# Mutating a nanobody against nucleoside deaminase

The target is nucleoside deaminase from Actinomycetes.

Target sequence: MEFKVGQIFATDEEKLQVAIAEAHLGLAEGGIPIGAALFDDQGRLLGSGRNRRVQDGDASMHGETSAFRNAGRQRSYRKVTLATSLSPCWYCSGLIRQFGIGRVIVGDDKNFMGGQDWVAEHGAEVHVLNDPGLIEIMGEFIDANHELWFEDIGKD

Starting nanobody, numbered sequentially along the chain: QVQLVESGGGLVQAGGSLRLSCTASGRTSGIKVMAWFRQAPGKERDRVSAIFWIVGVAWYHDSVKGRFTISRDNAKNTVYLQMNSLKPEDTAVYYCAAPERLKAVKEENYAYWGQGTQVTVSS

Predicted structure:
Amino acid sequence: MEFKVGQIFATDEEKLQVAIAEAHLGLAEGGIPIGAALFDDQGRLLGSGRNRRVQDGDASMHGETSAFRNAGRQRSYRKVTLATSLSPCWYCSGLIRQFGIGRVIVGDDKNFMGGQDWVAEHGAEVHVLNDPGLIEIMGEFIDANHELWFEDIGKD
Amino acid sequence: QVQLVESGGGLVQAGGSLRLSCTASGRTSGIKVMAWFRQAPGKERDRVSAIFWIVGVAWYHDSVKGRFTISRDNAKNTVYLQMNSLKPEDTAVYYCAAPERLKAVKEENYAYWGQGTQVTVSS
């Protein structure tokens, strides 16, 4: 499973596969399995990333912020789609709101629900897919890594 | 209980290739990731590569990235490690392993291990 910047993804399910791949790479690295990707209005992959709390010692690098950084500077985000493997937390929902990211694809809102309703109320189109595979591995990660997970969501 | 059996090791000249196989048997339905470790003489055992069974996402240690390819054949419950452009420093016993839980980095989290297969790369 291999993805390249500039590759075109036609469906929300296909776009989510990039976030899924990033989440699994995070897990393989010993990190939190949360991945994300940004796409332009033609479905072109702009950049992808994954949570870097463990790998880089950087609590500010969530899946969404990592993908945002890796996509590089865009002049506008209003027609951008963000795919994320897990419902965006309040911090990342603020990123979505600040730049007016137009569409958000959510892979899992069962293990965690953050600010997706807030961003939807303020102009973002939110499409929740609830991928069974993502729900399963995130649930298993949380069960096995309770303290690390609580640290990342500020409930330590 | 899960049994893992490696094969495909041997002696090869630098620059050459080998393909390792690891076949899983027993109660394999719970296995979600398979990994290759290696241990050189006098060294600790290090993880070389891993693959997630269902999605096929692969991870590689930086020392082997671009040279080694991990793959799976779900029908045969088998994982392969294709090793190209081999170097003398790749000489090690290679182990196939699987964790019981989704903690797939440290060797202590791996519950099931093969017997190991020797790879020797001569200069």

All structures and binding outcomes here are computed predictions, not measurements.

## Mutant 1: K32Y

The starting nanobody is our first reference, the design a mutant has to beat. Its Lys32, in the CDR1 loop, forms salt bridges with the target's Glu136 and Glu140. With tyrosine there, predicted affinity decreases sharply.

The mutant cannot be placed on the target with confidence. A neutral ring cannot pair with acidic side chains as lysine does, which may explain the loss.

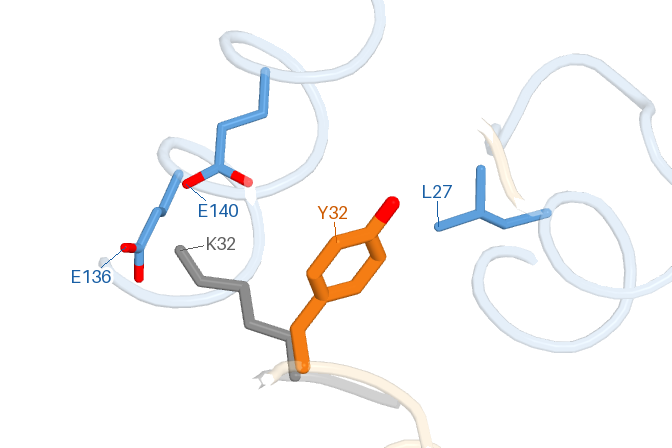
K32Y overlaid on the reference pose, with the old side chain in gray, the new one in orange and target residues Leu27, Glu136 and Glu140 in blue. Throughout, dashed lines are the polar contacts of just the one model drawn; the text counts only contacts that most of the models share.

## Mutant 2: F52Y

The binder's Phe52, in CDR2, rests against His24, Leu27 and Ala28 on a target helix. Tyrosine adds just a hydroxyl to the ring. This mutant underperforms in silico by a wide margin.

No reliable binding geometry emerges. Perhaps this version of the interface has trouble accommodating the polar group, but there are no contacts to confirm that.

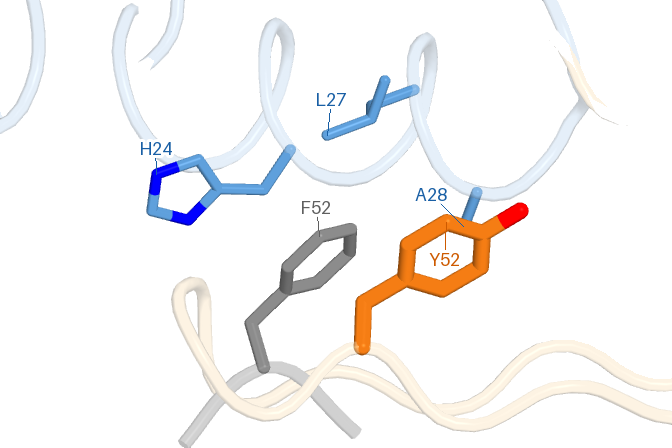
F52Y beside the target's His24, Leu27 and Ala28.

## Mutant 3: K103Y

In the binder's CDR3, Lys103 lies against the target's Ala144. Replacing it with tyrosine is predicted to strengthen binding, and this mutant becomes the reference.

Tyr103 settles on target Leu27, and other contacts shift. Binder Leu102 leaves Leu27 for Glu136 and makes a backbone hydrogen bond to Glu140, which binder Arg101 now touches too. Meanwhile, the binder's Lys32 loses its salt bridge to Glu140, and its Val105 loses Glu29. The ring probably suits the nonpolar leucine, though the wider rearrangement may matter as much.

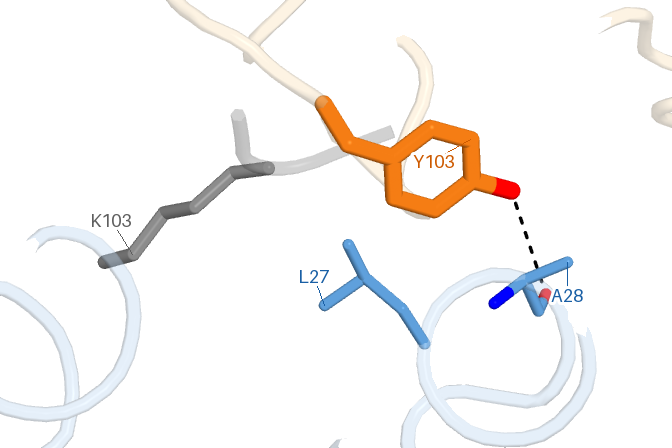
K103Y near target Leu27 and Ala28, with the earlier binder overlaid on the new pose.

## Mutant 4: F52L

Binder Phe52 still covers the target's His24, Leu27 and Ala28. Leucine keeps the position hydrophobic while removing the ring. The mutation is predicted to weaken binding greatly.

The modelled complex is too uncertain to interpret. A smaller, branched side chain may be unable to replace the broad face that phenylalanine lays on the helix.

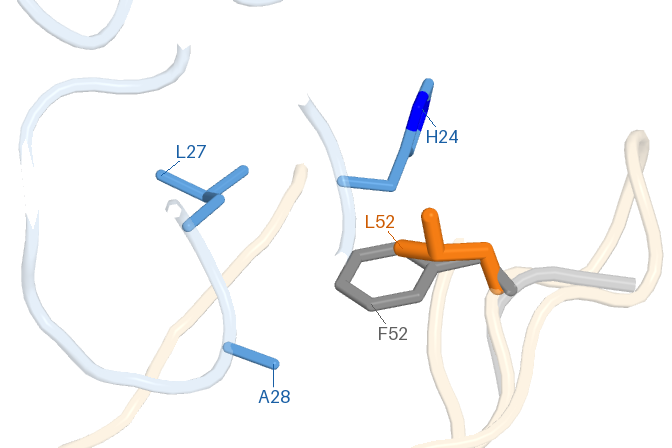
F52L superimposed on the reference pose, with target His24, Leu27 and Ala28.

## Mutant 5: F52Y

Tyrosine again replaces the binder's Phe52 over target His24, Leu27 and Ala28, this time with K103Y present. Predicted affinity is essentially unchanged, so the reference keeps phenylalanine.

Tyr52 touches the same residues, while target Glu140 gains a salt bridge from binder Arg101 and a contact from binder Tyr103. The contrast with mutant 2 suggests that the rearranged CDR3 contacts make the hydroxyl tolerable. A mutation's effect can depend on the design it is made in.

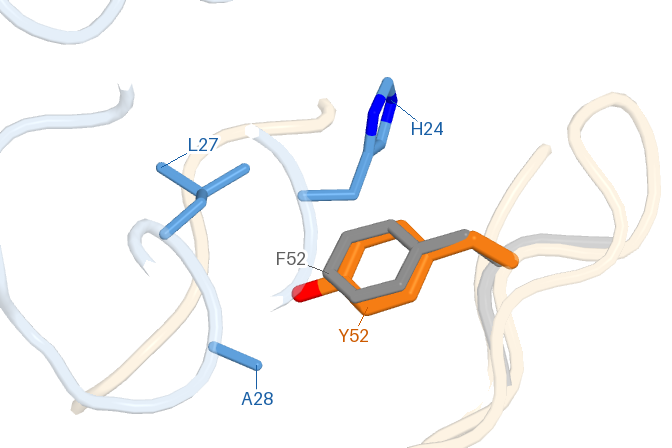
F52Y and the target residues His24, Leu27 and Ala28.

## Mutant 6: G56A

Gly56, in the binder's CDR2, shares a backbone-to-backbone hydrogen bond with the target's Met1. The alanine mutant performs on a par with the reference in silico and is not carried forward.

Ala56 retains the bond. That interaction needs no side chain, and the added methyl group seems to neither help nor interfere.

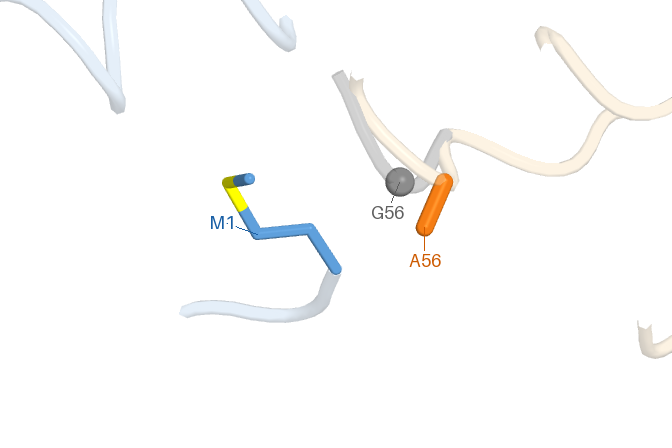
G56A next to the target's Met1.

## Mutant 7: V55T

The neighboring binder residue, Val55, touches target Ile20 and His24. Threonine has a similar shape, with a hydroxyl in place of one methyl. Predicted affinity decreases.

Thr55 stays against His24 and hydrogen bonds to it, and its backbone bonds to that of target Met1. However, the Ile20 contact goes, as do those of binder Arg101 with Glu140 and binder Leu102 with Glu136. The new hydrogen bonds apparently do not repay the lost packing, perhaps because polar groups must shed water to form them.

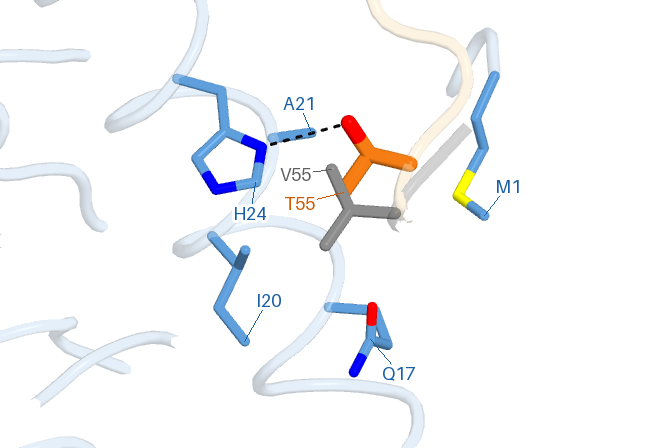
V55T among target residues Met1, Gln17, Ile20, Ala21 and His24.

## Mutant 8: Y103R

The binder's Tyr103, which leans on target Leu27, becomes a long, positively charged arginine. The mutant underperforms the reference in silico.

Arg103 lies against target Ala144, as the original lysine did. Binder Val57 picks up Met1, but binder Arg101 and Leu102 lose their packing on Glu140 and Glu136, respectively. This partial reversal of mutant 3 suggests that flexible, positive side chains are a poor match for the surface around Leu27.

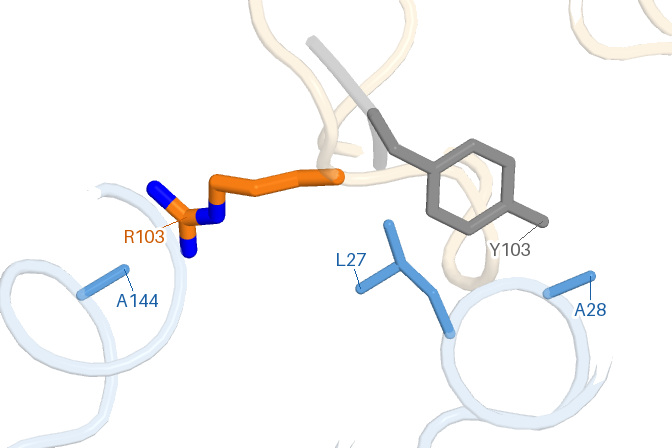
Y103R with the target's Leu27, Ala28 and Ala144.

## Mutant 9: F52H

Histidine offers a different ring in place of binder Phe52, which sits on target His24, Leu27 and Ala28. The result is a large decrease in predicted affinity.

The prediction settles on no dependable pose. Histidine is smaller and more polar than phenylalanine, so together with the leucine and tyrosine results, this points to a need for a large, mostly nonpolar ring.

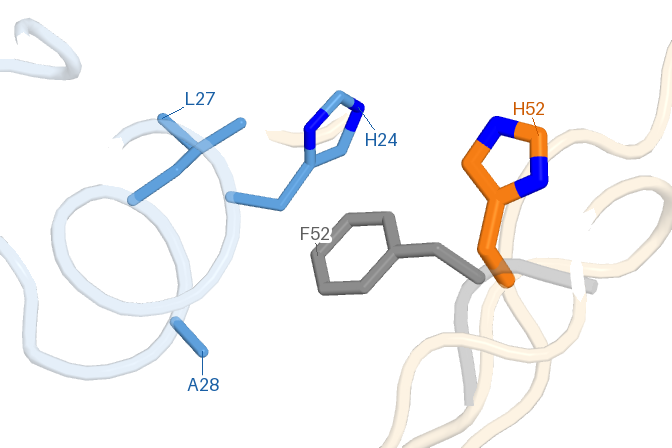
F52H placed on the reference pose, alongside target His24, Leu27 and Ala28.

## Mutant 10: I54D

Ile54, in the binder's CDR2, makes no lasting contact with the target. With aspartate there, the mutant outperforms the reference in silico and takes its place, carrying K103Y+I54D.

Asp54 has no consistent partner on the target either, so the contacts do not explain the gain. An effect on loop shape or overall charge is possible, but speculative.

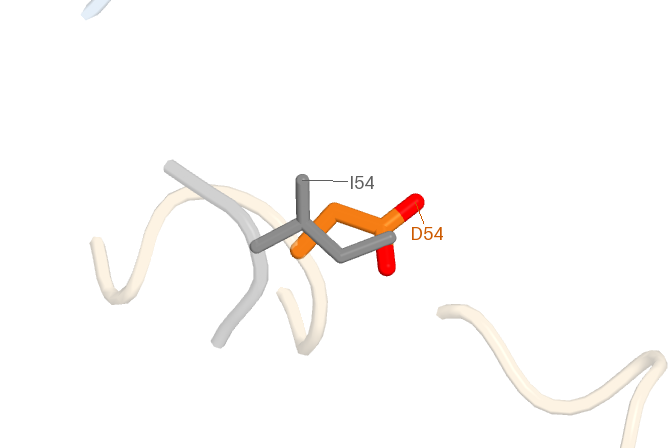
I54D, with no target residue near enough to be drawn.

## Mutant 11: Y103Q

In this reference, binder Tyr103 touches the target's Leu27, Gly30 and Phe141. Glutamine exchanges the ring for a slimmer chain ending in a neutral amide. Predicted affinity increases, and the reference becomes I54D+K103Q relative to the start.

Gln103 keeps those contacts and adds hydrogen bonds to the backbone of target Leu27 and Gly31. Binder Val57 also reaches Met1. Where a helix gives way to a loop, as the target's does here, backbone groups are often free to take a partner. Glutamine probably succeeds by bonding to them without giving up the packing.

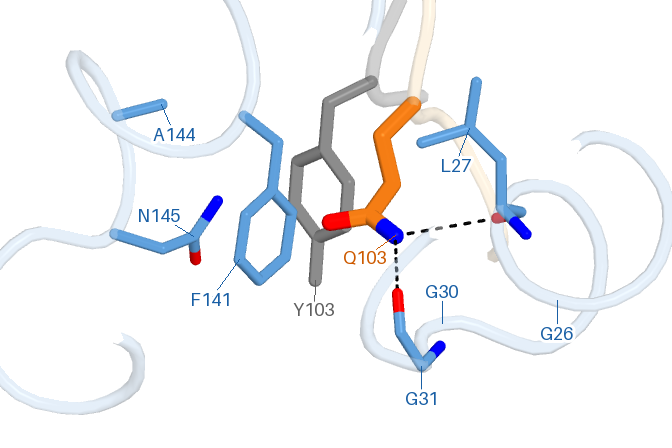
Y103Q amid target residues including Leu27, Gly30, Gly31 and Phe141.

## Mutant 12: L102Y

Leu102, in the binder's CDR3, lies along target Glu136, Ile137 and Glu140, and its backbone hydrogen bonds to Glu140. Tyrosine is predicted to leave binding about the same, so leucine stays.

Tyr102 preserves these interactions and adds a hydrogen bond to Glu136. Binder Arg101 gains a salt bridge to Glu140, and binder Val105 meets Ala28. But binder Gln103 loses its hydrogen bond to Leu27 and its packing on Leu27 and Gly30. The gains and losses seem to cancel.

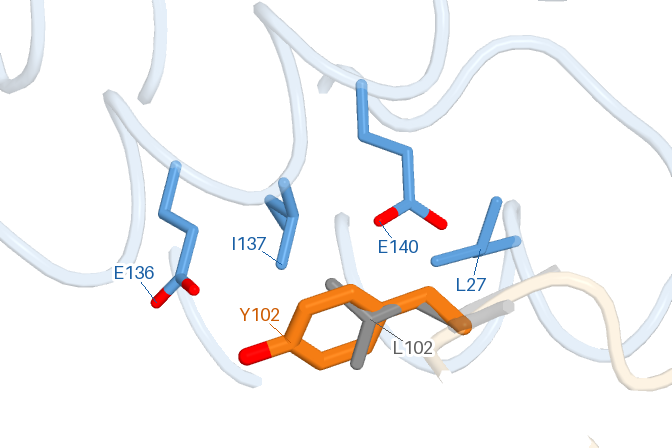
L102Y with target Leu27, Glu136, Ile137 and Glu140.

## Mutant 13: V55Y

The binder's Val55, now touching only target His24, is exchanged for a much larger tyrosine. This mutation is predicted to weaken binding.

Tyr55 reaches the target's Ile20, His24 and Gly133, and hydrogen bonds to Asp131 and the Gly133 backbone. Elsewhere, binder Leu102 loses Glu136, and binder Gln103 loses its Leu27 hydrogen bond and Gly30 contact. Extra bulk in CDR2 may shift the nanobody enough to spoil the fit of CDR3.

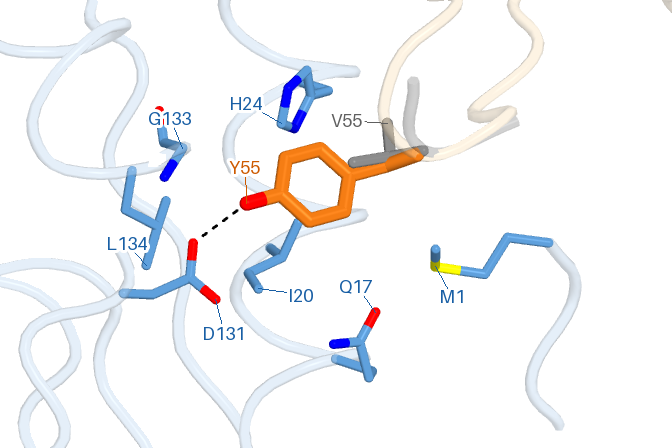
V55Y among target residues including Ile20, His24, Asp131 and Gly133.

## Mutant 14: R101Y

Arg101, in the binder's CDR3, rests against the target's Glu140. With tyrosine in its place, the mutant underperforms in silico.

Tyr101 only grazes Glu140, and binder Gln103 again gives up its Leu27 hydrogen bond and Gly30 contact. Arginine's reach and positive charge likely suit this acidic neighbor better, even though the reference shows no salt bridge between them.

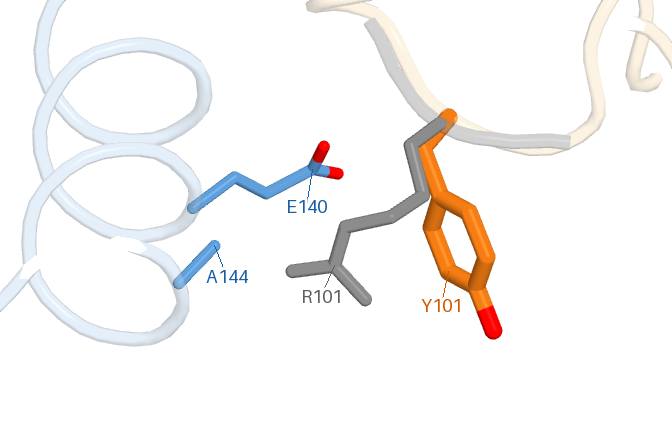
R101Y near the target's Glu140 and Ala144.

## Mutant 15: V57L

Val57, in the binder's CDR2, nestles among target Met1, Ala21, His24 and Leu25. Leucine adds a carbon and moves the branch point outward. Predicted affinity decreases steeply.

Leu57 keeps the helix contacts, but target Met1 loses both this side chain and its hydrogen bond with binder Gly56. In CDR3, Leu102 trades target Glu136 for Leu27, Val105 meets target Glu29 and Gly30, and Gln103 loses its hydrogen bond to Leu27. The site appears sized for valine, so that even a modest extension disturbs both loops.

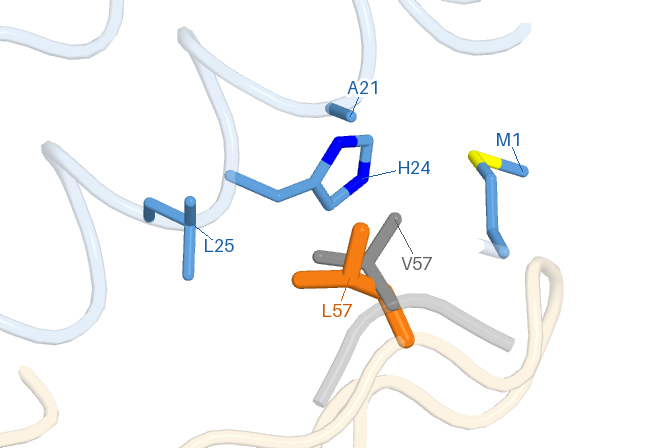
V57L with the target's Met1, Ala21, His24 and Leu25.

## Mutant 16: Q103F

Binder Gln103 hydrogen bonds to the target backbone at Leu27 and Gly31 while touching Leu27, Gly30 and Phe141. Swapping it for phenylalanine is predicted to weaken binding.

Phe103 contacts just Leu27 and Ala28, and its ring cannot make the amide's hydrogen bonds. This supports the idea that nonpolar contact with Leu27 is only part of what the position can contribute.

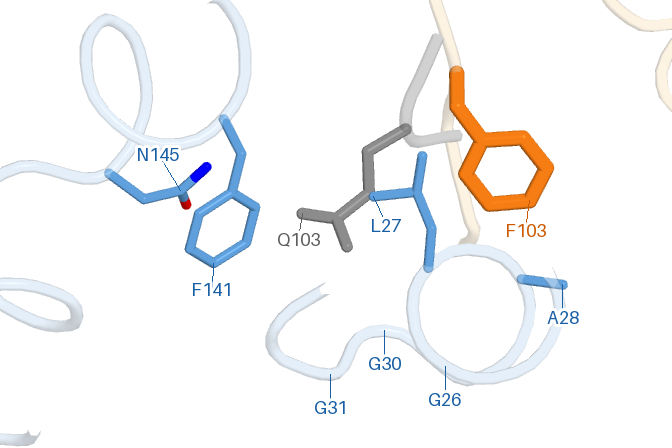
Q103F beside target residues including Leu27, Ala28, Gly31 and Phe141.

## Mutant 17: V55F

Phenylalanine replaces the binder's Val55, which sits against target His24. The mutant underperforms heavily in silico.

Phe55 touches Ile20 as well as His24. Binder Gln103 gains a hydrogen bond to Asn145 but loses the one to Leu27, along with its Gly30 contact, and binder Val57 parts from Met1. As with tyrosine, bulk seems to unsettle the interface, and lacking tyrosine's hydrogen bonds may be why phenylalanine fares worse.

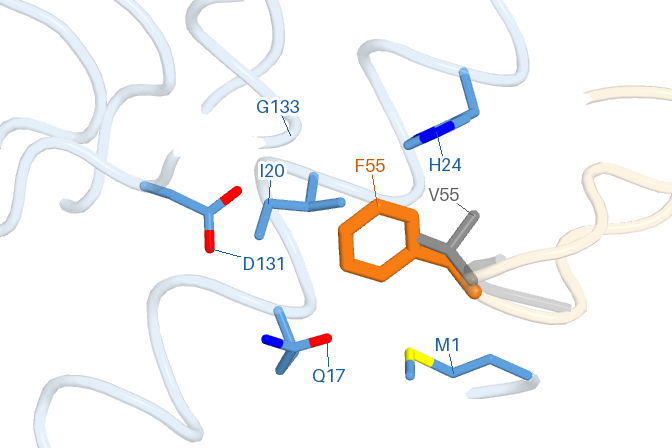
V55F among target residues including Met1, Ile20 and His24.

## The final design and what this target wants

The best design is mutant 11, I54D+K103Q, which far outperforms the starting nanobody in silico and has a confidently predicted interface.

Final sequence: QVQLVESGGGLVQAGGSLRLSCTASGRTSGIKVMAWFRQAPGKERDRVSAIFWDVGVAWYHDSVKGRFTISRDNAKNTVYLQMNSLKPEDTAVYYCAAPERLQAVKEENYAYWGQGTQVTVSS

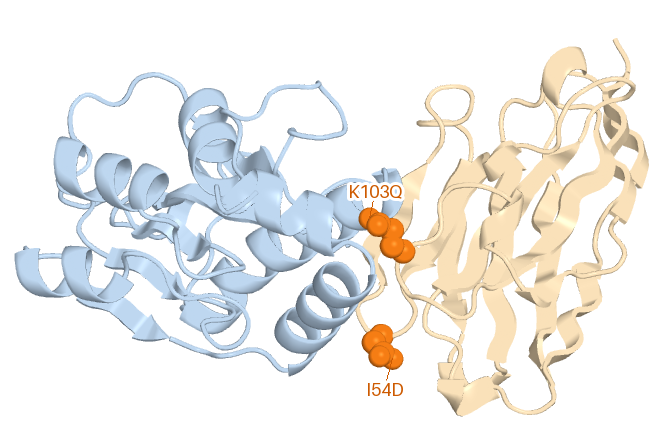
The whole final complex, with the target in pale blue, the binder in pale orange and the side chains changed by I54D+K103Q as orange spheres.

The predictions favor a close, nonpolar fit along the target helix from Ala21 to Ala28. On the binder, that means a large aromatic ring at position 52, most dependably phenylalanine, and compact valines at 55 and 57. The binder's Trp59 and framework Arg47, neither of which is varied here, engage Ala28 through packing and a hydrogen bond to its backbone, respectively. Binder position 56 holds Met1 through its backbone and accepts glycine or alanine.

In CDR3, the predictions favor glutamine at 103, a neutral side chain that both packs and bonds to the target backbone at Leu27 and Gly31. Arginine at 101 and leucine or tyrosine at 102 suit the acidic target helix around Glu140. Aspartate is also preferred over isoleucine at CDR2 position 54, for reasons the contacts leave open.

The changes to avoid in the binder are smaller side chains at 52, threonine or aromatics at 55, leucine at 57, tyrosine at 101, and a positive charge or phenylalanine at 103. Tyrosine at 32 is also disfavored, at least in the starting design. Extra contacts at one position often come at the expense of others, especially those of Gln103, so judge each mutation across the whole modelled interface.